# Side-chain substitutions in a nanobody against UDP-glycosyltransferase 83A1-like

The target is UDP-glycosyltransferase 83A1-like from Poales, possibly a single domain of it.

Target sequence: MAAPHVLALPFPAQGHVIPLMQLSHRLVEHGVEVTFVNTEANHALELDAMPADGAGRPPLDGIHLVGVPDGLADGDDRKDIGKLVDALPRHMPGCLEELVRRVEASGGTKISWLIADQGMGWAFEVANKLGIRAACF

Starting nanobody, numbered sequentially along the chain: QVQLAESGGGLVQPGGSLRLSCSASGGFVGISTVGWYRQAPGKQRELVASIVMFGGGGTNYADSVKGRFTISRDNVEKRVYLEMNNLKPEDTAVYYCNARFLRTDYWGQGTQVTVSS

The two are predicted to dock like this:
Amino acid sequence: MAAPHVLALPFPAQGHVIPLMQLSHRLVEHGVEVTFVNTEANHALELDAMPADGAGRPPLDGIHLVGVPDGLADGDDRKDIGKLVDALPRHMPGCLEELVRRVEASGGTKISWLIADQGMGWAFEVANKLGIRAACF
Amino acid sequence: QVQLAESGGGLVQPGGSLRLSCSASGGFVGISTVGWYRQAPGKQRELVASIVMFGGGGTNYADSVKGRFTISRDNVEKRVYLEMNNLKPEDTAVYYCNARFLRTDYWGQGTQVTVSS
């Protein structure tokens, strides 16, 4: 059996992102491939997206960091939880569908699972539309 | 596959300005970092500027262009720009857009920038 490829979708605030990243590292240790969604609201992983300067160990082996827009305007306060909760289900479903298609087109293992933060409950409808299994985190 | 298209290159006199533009097929969904690189004849390709496509949009610049070049994104137009001011003959190169997706780097075909009297 081929190892599964998981789409990990945190609620895009720092208190929610790190725990799901920790789970994602555990999944990689067990042979699971992970695509981890970041948004404009999440600063915690910016350094991991920049080119490495060379001396440290690669911390994200097996985890693919990807950027997805949150649907807010450039001037909007990303710490405004009400705005995030309102914008994400309007804008992110189409972005996630496109992301899943791009991952499949890349020639790797297609995404077969979604692990979504409890605050991203709308994403379970997207998983159902795409025919992938979903779990709450 | 991500397909990148650059535009905005050309011939300009020293001290002039140009704005380069990069677009990606299907927009920048899933892309973690966009960068501008340049390669002059006989030299290695070098990073000019980069922007992270999430969070606060952190930027990085080569020392040789800092204060003269600005990288930015426009979410409405779905483009990444390199604003180049106070151009010098040393800036003459082919400029390439780069996008990182799933730890793979994708490259445009490049646009020529020539700074000459």

All structures and binding effects described here are computed, and none comes from measurement.

## The CDR3 loop

Carrying R to T at position 100 and R to Y at position 103, both in CDR3, the first candidate is predicted to bind more weakly than the starting design, which remains the baseline. Binder R100 has no lasting contact, and R103 only grazes target L60, D61 and H64. The candidate cannot be placed reliably on the target, so neither substitution can be singled out.

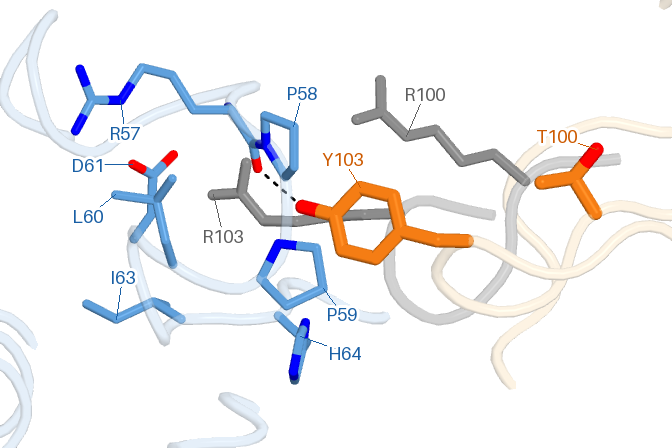
R to T at position 100 and R to Y at position 103 near target L60, D61 and H64, with old side chains gray, new ones orange and target residues blue. Each close-up shows one of several predicted models, with close polar atoms joined by dashes; the discussion ignores those that don't recur across predictions.

If the binder undergoes L to N at position 102, also in CDR3, its complex is expected to form less readily. The original leucine rests against target H64 and V103, whereas the asparagine candidate has no dependable modelled position. A polar amide is plausibly a poor replacement at this partly hydrophobic patch.

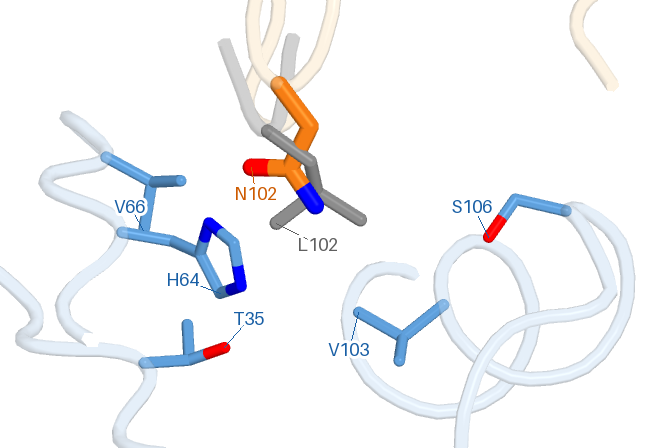
L to N at position 102, with target H64, V66 and V103.

## The CDR2 tip and neighbouring CDR1

Where G to R at position 55 and G to S at position 56 are made in CDR2, predicted affinity is roughly preserved. Binder G55 forms backbone hydrogen bonds with target T39 and E40, and binder G56 with target H43 and E46. Neither replacement holds a lasting contact, but the binder shifts and its F54 meets target H43, perhaps compensating. The baseline stands.

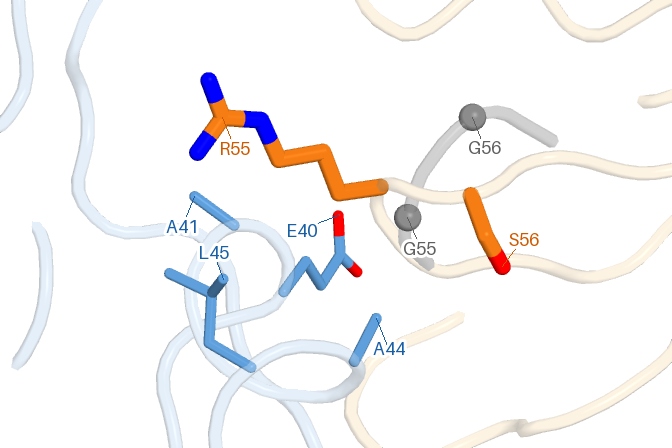
G to R at position 55 and G to S at position 56 near target E40 and A41, with the old binder laid onto the new pose.

The predicted result of F to I at position 54, in CDR2, is essentially unchanged binding. The phenylalanine lies among target N38, T39, L45, E46 and A49, while the smaller, branched isoleucine settles against target V66 and G67 instead. One hydrophobic contact apparently substitutes for another, and the baseline keeps F54.

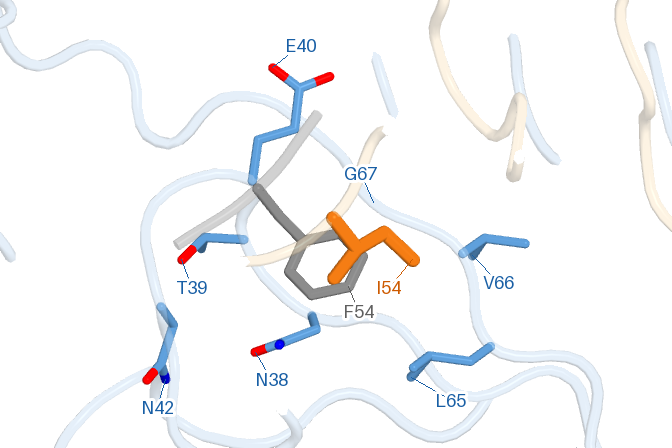
F to I at position 54, with target N38, T39, V66 and G67.

With F to L at position 54, the candidate probably binds no differently from the baseline and is likewise set aside. Of the ring's target partners, leucine retains only E46. Taken with the isoleucine result, this suggests that the aromatic ring is dispensable despite its broad contact.

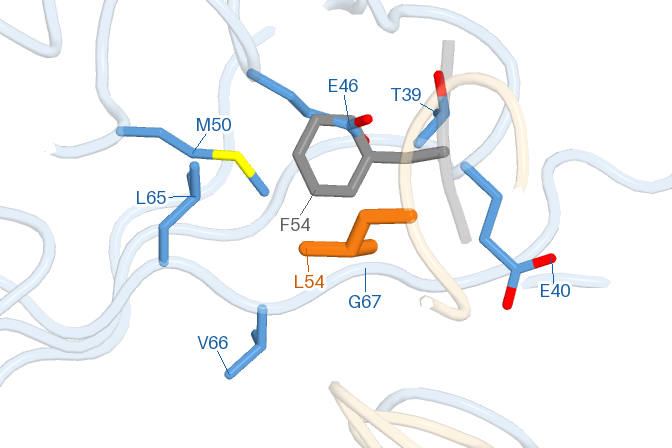
F to L at position 54, with target T39, E40 and E46.

If I to D at position 31 in CDR1 accompanies G to H at position 56 in CDR2, the complex is expected to form far less readily. Binder I31 merely brushes target G67 and R102, while the backbone of binder G56 bonds to target H43 and E46. No credible arrangement emerges for the candidate. A new charge at 31 or a bulky ring at 56 could be responsible.

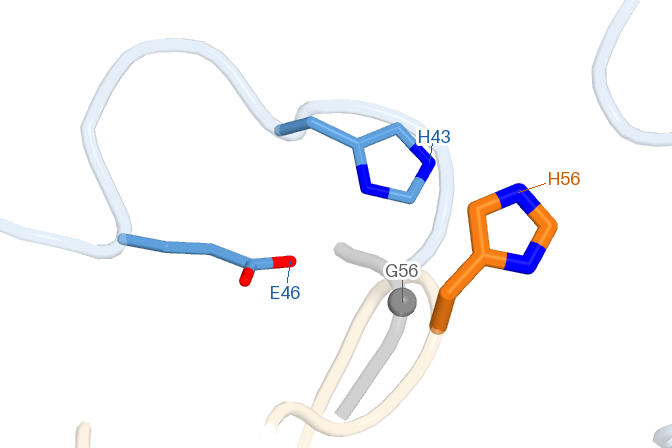
G to H at position 56 near target H43 and E46, with the candidate laid onto the earlier design's pose.

Where F to L at position 54 is combined with G to L at position 55, computed affinity holds about level. The binder shifts, taking L54 from the phenylalanine's site to target E40 and H43. Binder L55 loses the backbone bond to target T39, keeps the one to E40, and leans on target A41 and D74. The loop seems able to accommodate a large side chain by moving, but the baseline is retained.

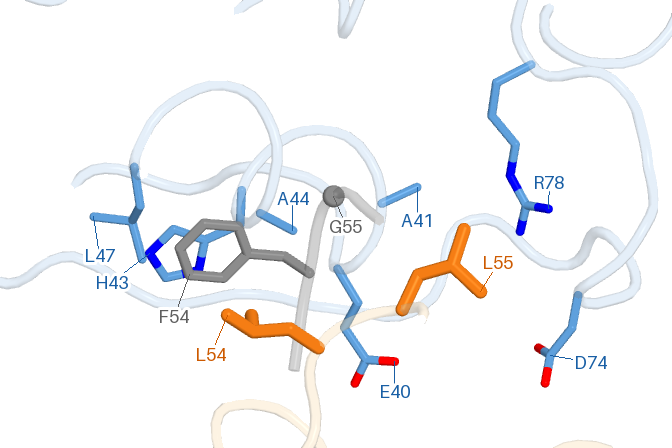
F to L at position 54 and G to L at position 55, with target E40, A41, H43 and D74.

For I to F at position 31 together with G to R at position 55, the prediction is poorer binding. Binder F31 turns a glancing contact with target R102 into a closer one. Binder R55 keeps the backbone bond to target E40, meets A41 and bonds to the backbone of target D74, but approaches the like-charged target R78. As the binder shifts, its F54 gains target H43, its F101 gains target S106, and its V29 loses target L99. Repulsion or the lost hydrophobic contact may matter, although R55 was tolerated earlier alongside S56.

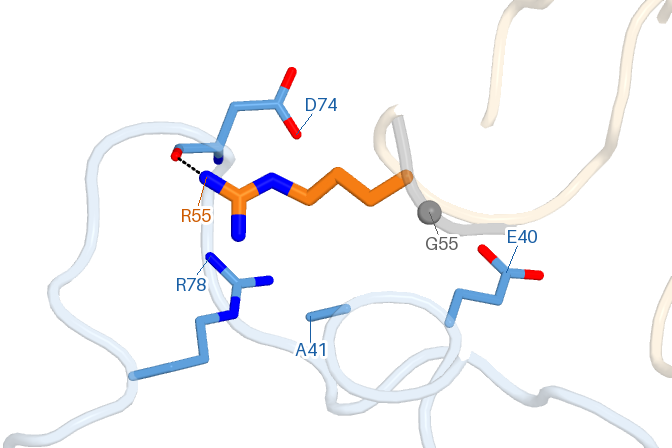
G to R at position 55 near target E40, A41, D74 and R78, with the old binder laid onto the new pose.

## CDR1 and the target helix

Carrying V to I at position 29, in CDR1, the candidate is predicted to bind more strongly, and it becomes the baseline. Like valine, isoleucine lies against C95, E98 and L99 of a target helix and bonds through its backbone to target R102. Its extra carbon may fill this surface better, and binder I31 gains a backbone hydrogen bond with target G67. These changes apparently outweigh a lost salt bridge between binder R73 and target E40, and the approach of binder D74 to the like-charged target D74.

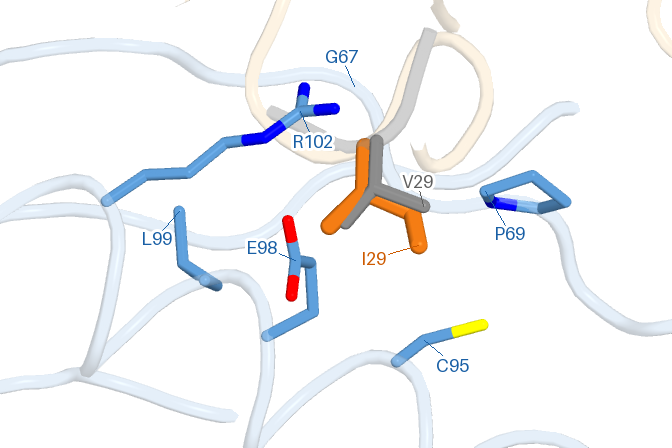
V to I at position 29, with target C95, E98, L99 and R102.

## The CDR2 flank and CDR3

If the binder undergoes G to R at position 58, in CDR2, its complex is expected to form more readily. Glycine has no persistent partner here, whereas the long arginine donates a hydrogen bond to the backbone of target G56. Binder T33 now meets target R57, and binder L47 and S50 engage target A55, although binder R73 leaves target E40. The arginine seems to help recruit this target loop, and it joins the baseline.

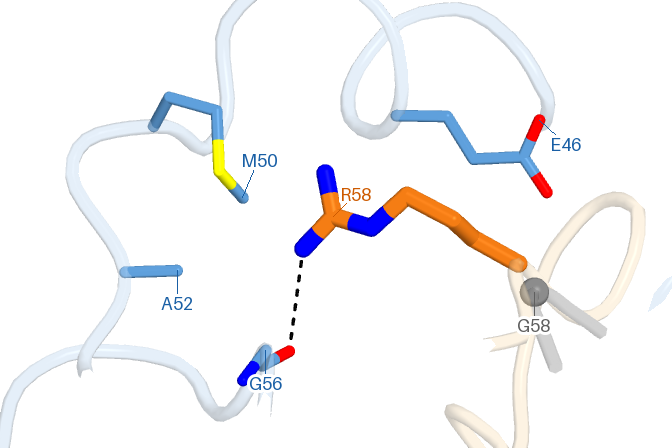
G to R at position 58, with target E46, M50, A52 and G56.

Where F to I at position 101 is made in CDR3, predicted affinity is largely preserved. Phenylalanine covers target L99, R102 and V103, and isoleucine keeps only R102. Binder R103 trades target L60 and H64 for a salt bridge with target E33, while binder V2 reaches target R102 and binder T104 bonds to the backbone of target S106. Gains and losses appear to balance, and the baseline keeps F101.

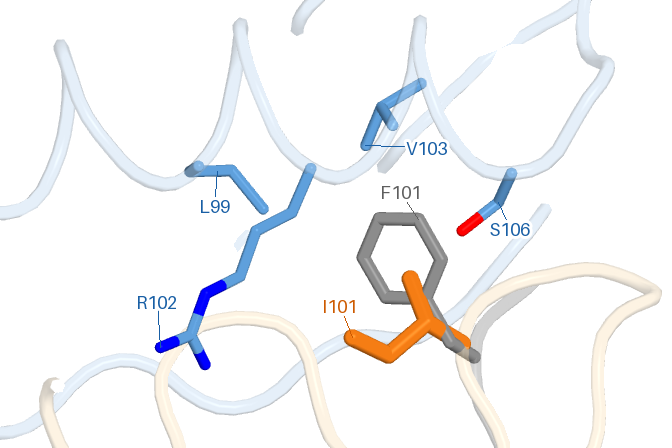
F to I at position 101, with target L99, R102, V103 and S106.

The computed verdict on V to I at position 52, in CDR2, is that binding is scarcely affected. Both side chains only skim target G56, so the added carbon probably finds little surface to cover. The baseline keeps valine.

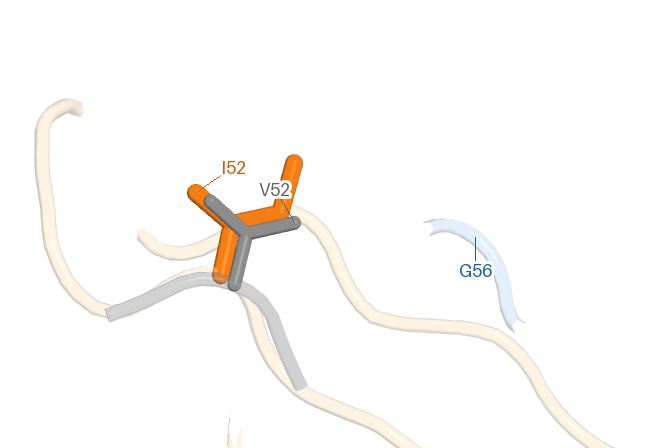
V to I at position 52, with target G56.

With T to R at position 33 in CDR1 and R to K at position 58 in CDR2, the candidate is predicted to bind much more weakly than the baseline. Binder R33 loses threonine's contact with target R57, and K58 only brushes target M50 in place of bonding to target G56. Binder L47, S50 and N60 also release target A55 and G56. Repulsion from target R57 or lysine's shorter reach could dislodge this loop, but the two effects cannot be separated.

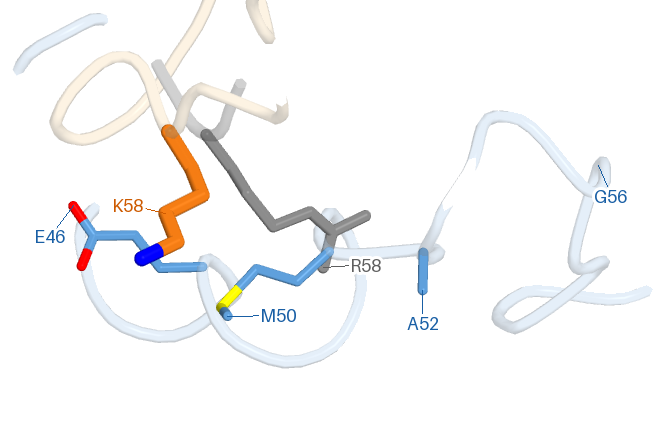
R to K at position 58, with target E46, M50, A52 and G56.

If G to A at position 55 in CDR2 is paired with F to Y at position 101 in CDR3, the complex is expected to form far less readily. In the baseline, binder G55 shares a backbone bond with target T39, and F101 covers target L99, R102 and V103. The candidate's placement is too uncertain to interpret. Tyrosine's hydroxyl may suit that helix surface poorly, and larger residues than alanine were tolerated at 55 in earlier designs, but neither substitution is isolated.

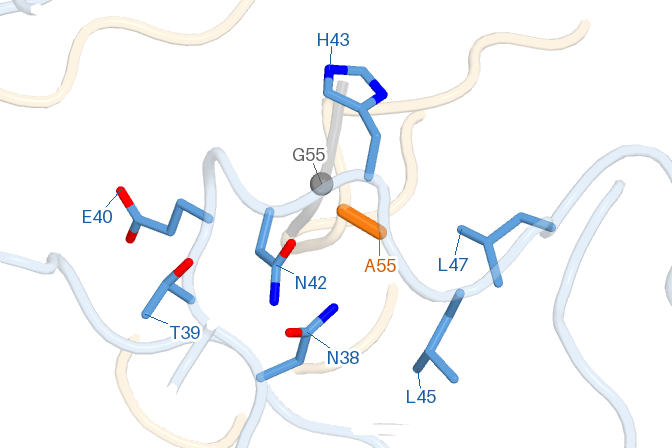
G to A at position 55, with target N38, T39 and E40.

Where F to I at position 101 and L to F at position 102 are made in CDR3, predicted affinity climbs, and both enter the baseline. Binder I101 gives up target L99 and V103, keeps R102 and adds S106. Binder F102 retains leucine's partners, target H64 and V103, and extends to target H5, S106, G107 and G108. Binder V2 gains target R102, and binder T33 moves from target R57 to A49 and P51, while binder L47 and S50 release target A55. Because I101 alone was about neutral, the larger hydrophobic face at 102 probably supplies the gain, though it may depend on its smaller neighbour.

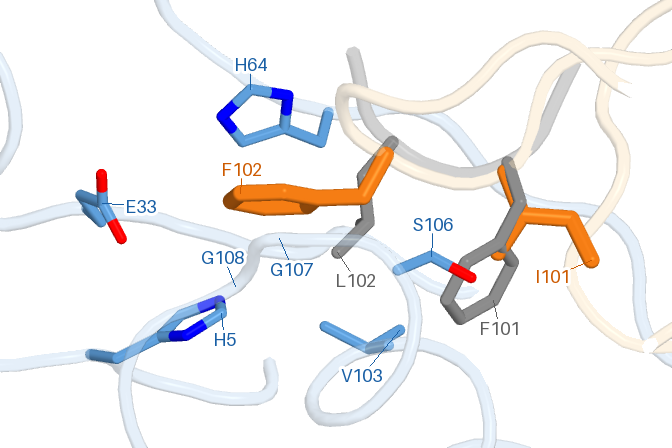
F to I at position 101 and L to F at position 102, with target H5, H64, V103 and S106.

## The whole interface

The best design carries I29, R58, I101 and F102. It is predicted to bind far better than the starting nanobody, and its interface is modelled with confidence.

Final sequence: QVQLAESGGGLVQPGGSLRLSCSASGGFIGISTVGWYRQAPGKQRELVASIVMFGGGRTNYADSVKGRFTISRDNVEKRVYLEMNNLKPEDTAVYYCNARIFRTDYWGQGTQVTVSS

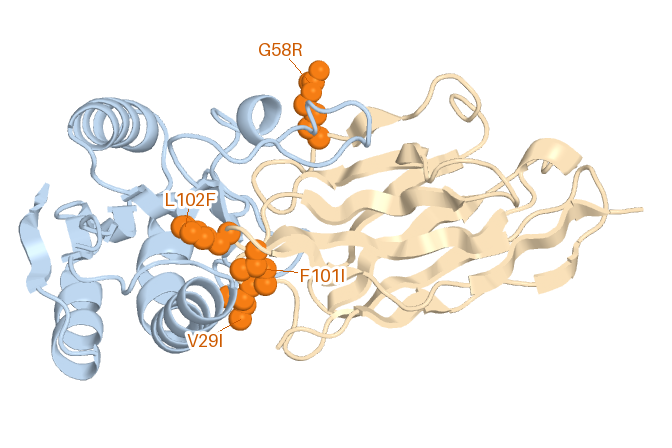
The final complex, with the target pale blue, the binder pale orange and side chains that differ from the start as orange spheres.

The predictions favor hydrophobic side chains along the target helix and adjoining strands: isoleucine at binder position 29 against target C95, E98 and L99, and phenylalanine at 102, paired with isoleucine at 101, against target H5, H64 and V103. Backbone hydrogen bonds support these contacts, from binder S25, G27 and I29 to target R102, and from binder G30 and I31 to target G67.

In CDR2 they favor arginine at 58, which in the final model lies along target E46, L47 and M50 rather than bonding to target G56. Binder position 54 accepts phenylalanine, isoleucine or leucine, and 52 accepts valine or isoleucine. The glycines at 55 and 56 bond to the target through their backbones, and no candidate replacing either improves predicted binding.

The clearest thing to avoid is a polar residue such as asparagine at binder position 102. The predictions also disfavor the binder pairs D31 with H56, R33 with K58, A55 with Y101, F31 with R55, and T100 with Y103, although the responsible member of each remains unresolved.